# Editing a minibinder against a Flavobacterium DUF4406 protein

The target is a DUF4406 domain-containing protein from Flavobacterium, and the sequence used here may be just one domain of it.

Target sequence: MAKRKIYIAGKITGLTQNEVQLKFSNAEFELEKIGFNVVNPVKVVNDWQTTWDEAMKKCLRALKECDAIILLPCWVDSKGAKFERLFAEAFDIPIFYYTNKALYVLESLTQKNS

The site is mostly helical. One stretch of the target presents Trp52, Asp53, Met56, Lys57, Leu60, Arg61 and Lys64. Another presents Phe83, Leu86, Phe87, Ala90 and Phe91, followed by Asp92 in a loop. The binder has 66 residues and meets this surface with its second and third helices and the loop between them.

Starting binder: DEAIDEELVDRFRRTAGDDPNRERAVRKFLRIARLLRRMGFDDEFVEEILEDLRERFAREAARRRQ

Predicted starting complex, target first:
């Protein structure tokens, strides 16, 4: 059984490239330590000249293949992350919010079902 | 919009036949189609996502028959 995949959702628009990279890389590192295969939307899009619609399509294509989505605290200020949350709900993809409690729960799931 | 939904549901029904999970899957298809259209995506993208769901359902149904 391949590693479980988790999608990181959060604010990208309106932040500098360095701010975005740092936030998503920190979360990615922590989730990889727990044992997830992480889908980082910054890496999924990987084209600064694409439209918002095309970028979102790429992200949704990646998200639908994931076993879970985790929302960074900044998600409430992100139109894209709000859409991804609704999409995950409709696709019956488990939704987590990035907290120490959620990381503990996620770690238990990777150990219990592996 | 509704015409696309009817076409995609027809394709799904051909795949699902009399599978006991068919009705739940149809409801999920329609929910997702509605969401994607509310988000503003074109019919081509909606069809792409729903065809993927149909294929997933078909694999699950085949697994249950083993």

Every structure and outcome here is computed, and none comes from an assay. Each edit is made to the binder and compared with the running best, initially the starting sequence.

## Design 1: L35F

Problem: Binder Leu35, in helix 2, rests against target Leu86. How does L35F affect binding?

Solution: Predicted binding suffers. The new ring keeps Leu86 and also reaches target Phe83, so the contacts alone don't explain the loss.

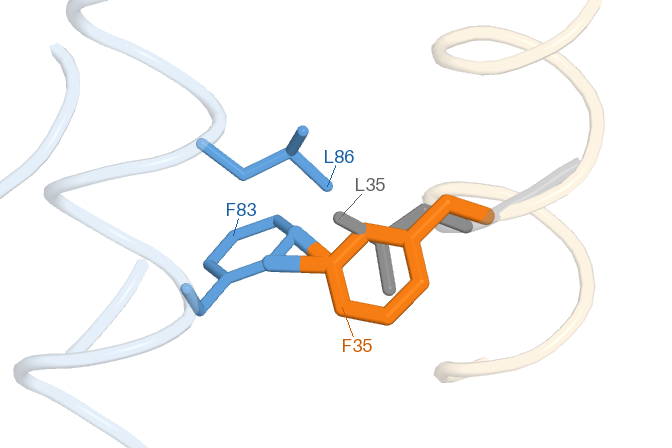
L35F beside target Phe83 and Leu86, with the old binder overlaid on the new pose (old side chain gray, new orange, target residues blue). In every panel, a dashed line is a polar contact in that particular model; the description keeps to bonds found in a majority of the models.

## Design 2: K28L

Problem: Binder Lys28, in helix 2, lies against target Phe91 and forms a salt bridge with Asp92. Does K28L improve binding?

Solution: No, it is predicted to bind worse. Leucine settles against target Glu89 and Ala90 instead. Giving up the charge pair probably costs more than this packing returns.

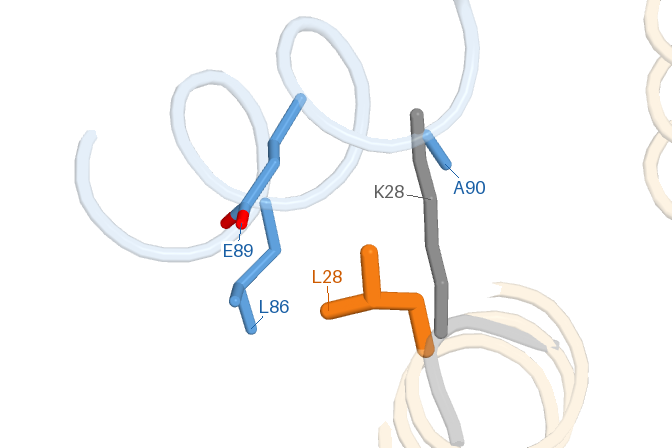
K28L with target Leu86, Glu89 and Ala90, the old binder overlaid on the new pose.

## Design 3: E48Q

Problem: Binder Glu48, in helix 3, leans on target Arg61 and forms a salt bridge with it. Would E48Q be a gain or a loss?

Solution: A predicted loss. Glutamine hydrogen-bonds to Arg61, but a neutral amide is likely a weaker partner for arginine than a carboxylate.

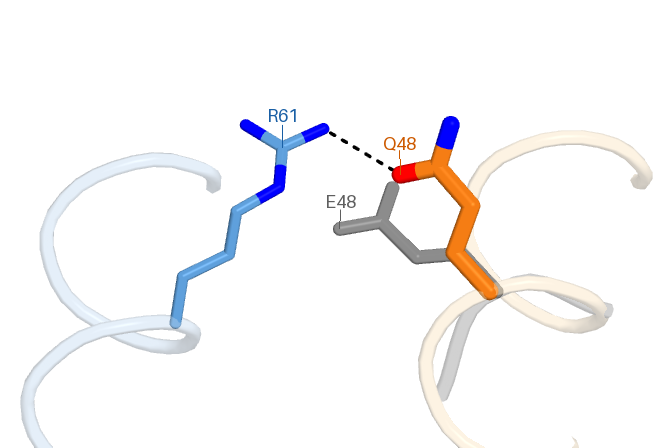
E48Q next to target Arg61.

## Design 4: F41L

Problem: Binder Phe41, in the loop, sits against target Met56, Lys57 and Leu60. Does F41L look like a gain or a loss?

Solution: Seemingly a gain, by the prediction, and F41L joins the running best. Leucine keeps only the Lys57 contact. A smaller side chain may let the loop sit more comfortably, though the contacts don't establish that.

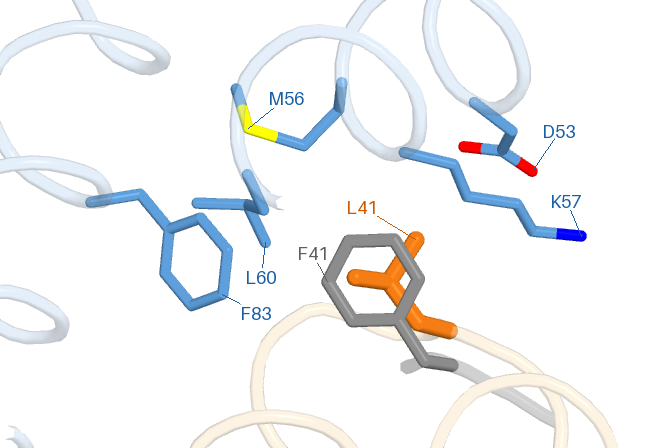
F41L among target Asp53, Met56, Lys57, Leu60 and Phe83.

## Design 5: L8F

Problem: Binder Leu8, in helix 1, makes no lasting contact with the target. True or false: L8F weakens binding.

Solution: False, modelled binding strengthens, and L8F is carried forward. Phe8 doesn't engage the target either, but binder Lys28 gains a hydrogen bond to the backbone of target Ala90. The effect is presumably indirect, perhaps through how the binder's helices fit together.

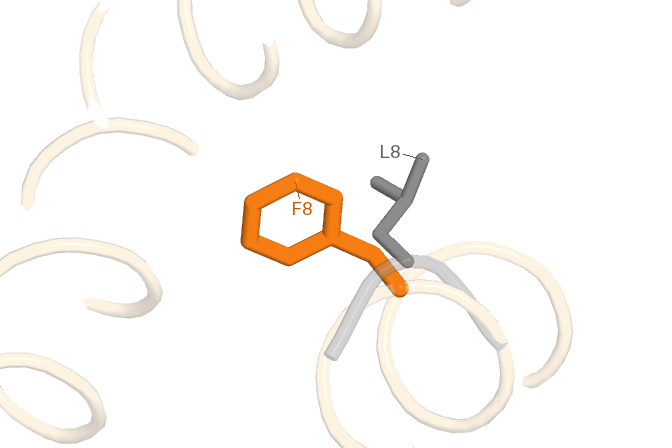
L8F, with no target residue near enough to draw.

## Design 6: L53V

Problem: Binder Leu53, in helix 3, touches target Phe91. Is L53V a favourable change?

Solution: It is neutral in the prediction, so leucine stays. Valine still reaches Phe91, suggesting that a smaller aliphatic group suffices. Binder Lys28 loses its hydrogen bond to Ala90 at no evident cost.

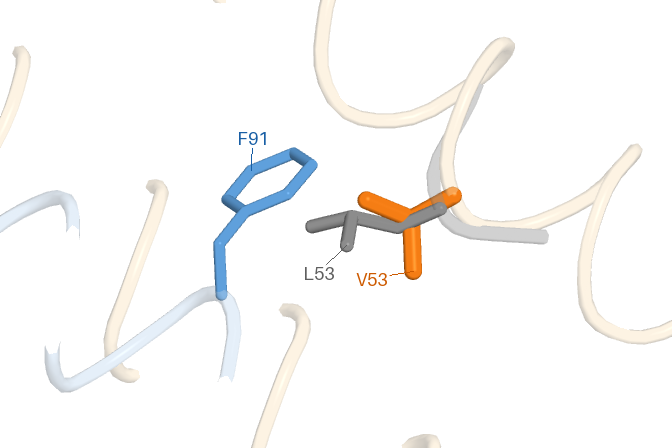
L53V against target Phe91.

## Design 7: E48Q

Problem: In the running best, now carrying L8F/F41L, binder Glu48 forms a salt bridge with target Arg61. What does E48Q do in this setting?

Solution: Computed binding suffers again. A hydrogen bond once more replaces the salt bridge, strengthening the case that the charge itself matters.

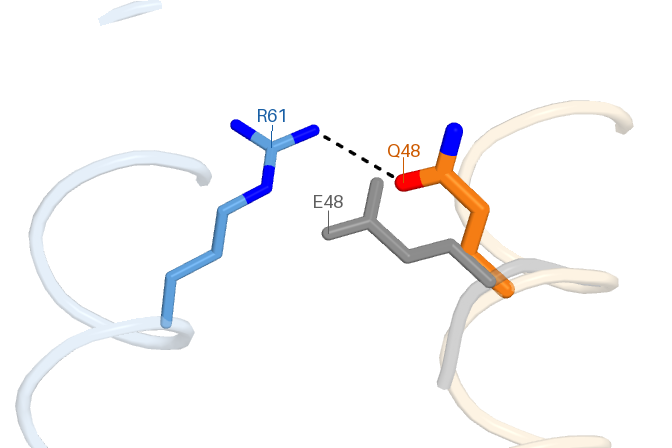
E48Q and target Arg61 in the L8F/F41L background.

## Design 8: F45D

Problem: Binder Phe45, in helix 3, lies across target Lys57, Leu60 and Arg61. Does F45D improve binding?

Solution: No, predicted binding is far worse, and no reliable bound arrangement emerges. An acid might seem to suit lysine and arginine, but the ring probably serves to cover their hydrocarbon stems and Leu60, which aspartate cannot do.

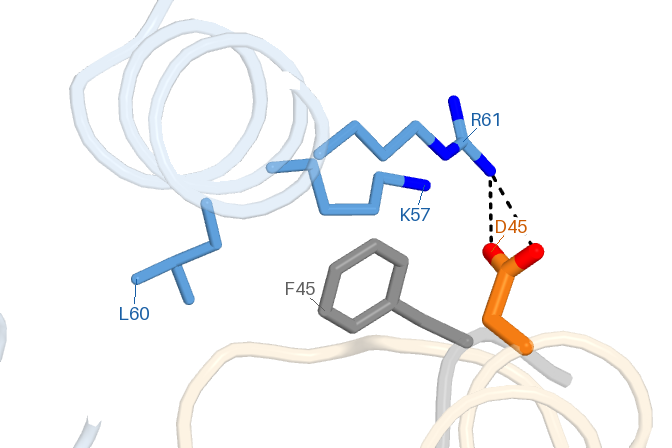
F45D with target Lys57, Leu60 and Arg61.

## Design 9: L53F

Problem: Binder Leu53 rests on target Phe91. Would L53F be a gain or a loss?

Solution: A computed loss. Phenylalanine still touches Phe91. The hydrogen bond from binder Lys28 to Ala90 disappears, but it did so harmlessly with valine, so the ring's bulk is the likelier cause.

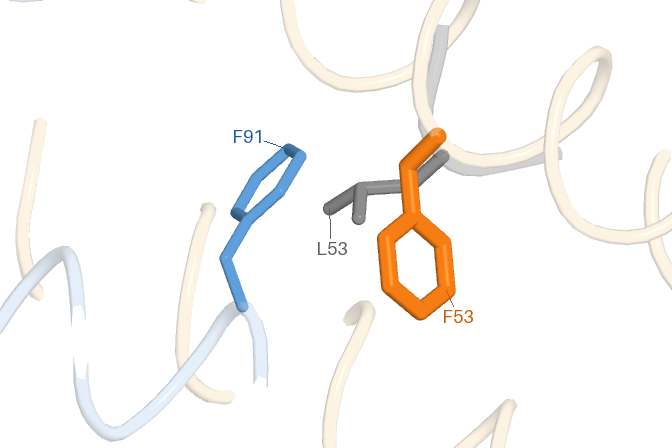
L53F against target Phe91.

## Design 10: R56H

Problem: Binder Arg56, in helix 3, forms a salt bridge with target Glu65 and touches Phe91. It also hydrogen-bonds to the backbone of Lys64, close to that residue's positive charge. Does R56H look like a gain or a loss?

Solution: Seemingly a gain in predicted binding, and R56H enters the running best. Histidine nestles against target Phe91 and Asp92, hydrogen-bonding to Asp92 and the backbone of Phe91. These bonds, along with relief of the repulsion from Lys64, may outweigh the lost Glu65 pairing.

Neighbouring contacts shift too. Binder Ile32 trades Phe91 for Phe87, Asp52 reaches Phe91, Leu53 reaches Ala90, and Lys28 loses its salt bridge to Asp92 and hydrogen bond to Ala90.

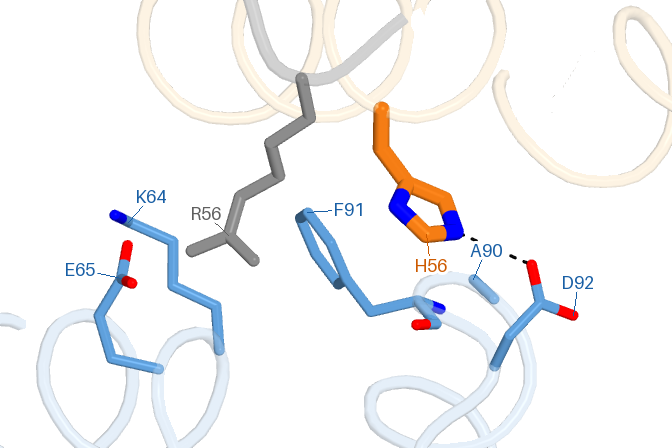
R56H among target Lys64, Glu65, Ala90, Phe91 and Asp92.

## Design 11: I32R

Problem: Binder Ile32, in helix 2, fits against target Leu86, Phe87 and Ala90. True or false: I32R weakens binding.

Solution: True, it is predicted to be far weaker. Arginine finds no stable partner, while binder Leu35 loses target Phe83 and binder Met39 loses target Met56. A long, charged side chain on this greasy patch probably unsettles the helix's fit.

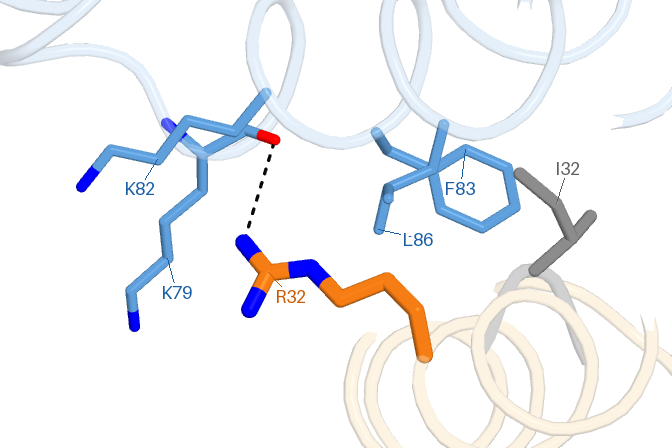
I32R with target Lys79, Lys82, Phe83 and Leu86, the old binder overlaid on the new pose.

## Design 12: R31Y

Problem: Binder Arg31, in helix 2, only grazes target Leu86. Is R31Y favourable?

Solution: It is computed to be neutral and isn't kept. Tyrosine also just brushes Leu86, and binder Lys28 picks up contact with Ala90. Position 31 seems too peripheral to matter much.

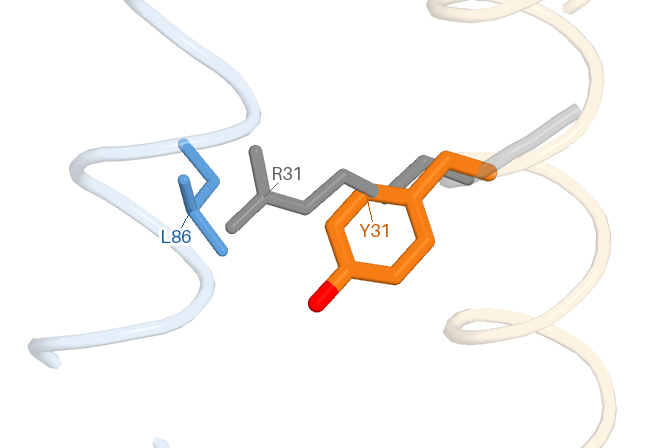
R31Y near target Leu86.

## Design 13: F45E

Problem: Binder Phe45 still covers target Lys57, Leu60 and Arg61. How does F45E affect binding?

Solution: Predicted binding suffers badly, with no trustworthy placement of the binder. Glutamate's extra length doesn't help, which again suggests a need for nonpolar surface here.

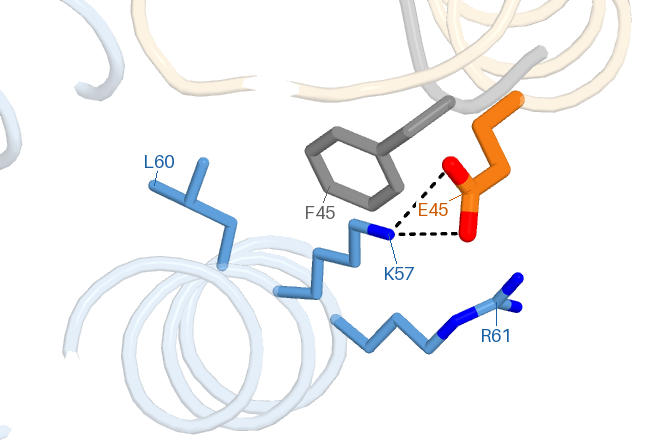
F45E with target Lys57, Leu60 and Arg61.

## Design 14: E60Q

Problem: Binder Glu60, in helix 3, makes glancing contact with target Asp92. Does E60Q improve binding?

Solution: No, modelled binding stays about the same, so glutamate remains. Glutamine is equally marginal, and binder Lys28 gains contact with Ala90. The two acids probably meet too loosely for neutralising one to help.

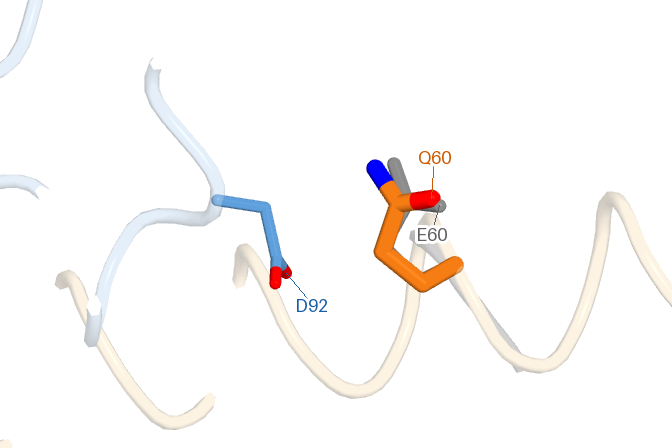
E60Q near target Asp92.

## Design 15: I49D

Problem: Binder Ile49, in helix 3, presses against target Phe87 and Phe91. Would I49D be a gain or a loss?

Solution: A large predicted loss, leaving no dependable bound structure. Burying a carboxylate against aromatic rings likely strips away its water with little in return.

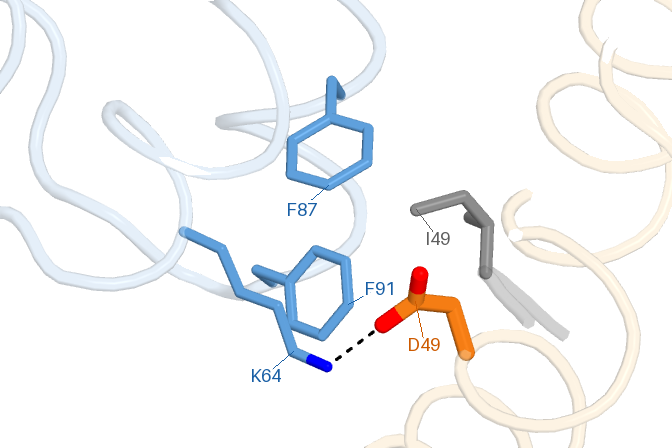
I49D with target Lys64, Phe87 and Phe91.

## Design 16: R38A

Problem: Binder Arg38, in helix 2, has no consistent contact with the target. Does R38A look like a gain or a loss?

Solution: Seemingly a wash in the prediction, and it isn't kept. Alanine also stays clear of the target, and a new contact between binder Lys28 and Ala90 brings no evident benefit.

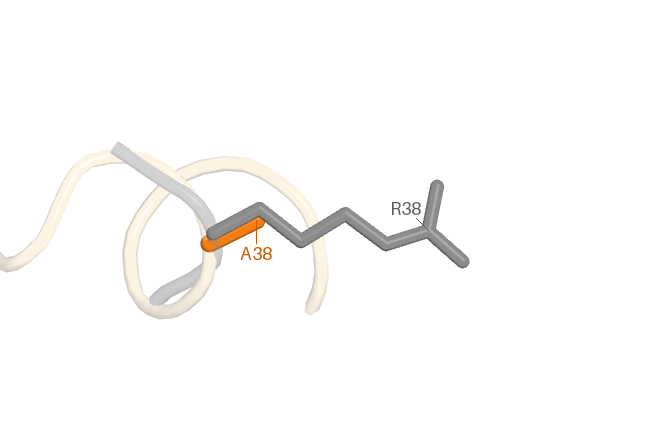
R38A, with no target residue near enough to draw.

## What this target wants

The best design overall carries L8F/F41L/R56H. It is predicted to bind far better than the start, with a confidently modelled interface.

Final binder: DEAIDEEFVDRFRRTAGDDPNRERAVRKFLRIARLLRRMGLDDEFVEEILEDLREHFAREAARRRQ

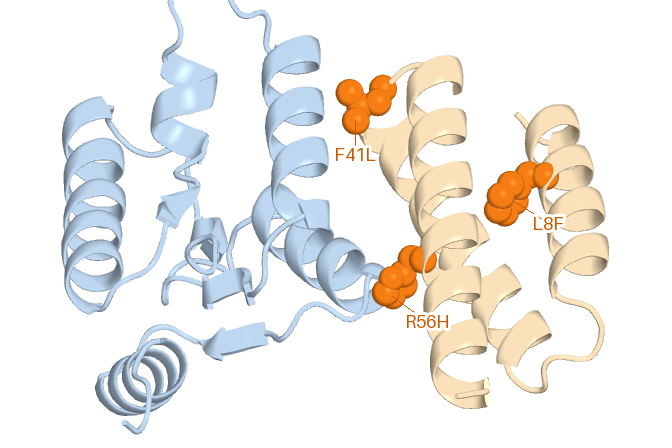
The whole final complex, with the target pale blue, the binder pale orange and the changed side chains as orange spheres.

The predictions favor a nonpolar core. Binder Ile32 covers target Leu86, Phe87 and Ala90, Phe45 covers Lys57, Leu60 and Arg61, and Ile49 meets Phe87 and Phe91. Binder Leu35, Leu36 and Met39 extend this surface over target Phe83. Leucine is preferred to phenylalanine at binder positions 35, 41 and 53, with valine also tolerated at 53.

Around that core, the predictions favor an acid at binder position 48 for target Arg61, and histidine at 56 for Phe91 and Asp92. Binder Asp42 and Asp52 pair with target Lys57 and Lys64, though neither was varied. Away from the interface, phenylalanine at position 8 appears to help indirectly, while the edits at 31, 38 and 60 change little.

The predictions argue against extra aromatic bulk at the leucine positions, neutralising Glu48 and, at least in the starting background, putting leucine at 28. Above all, they favor keeping charge out of positions 32, 45 and 49, even when an opposite charge on the target lies close by.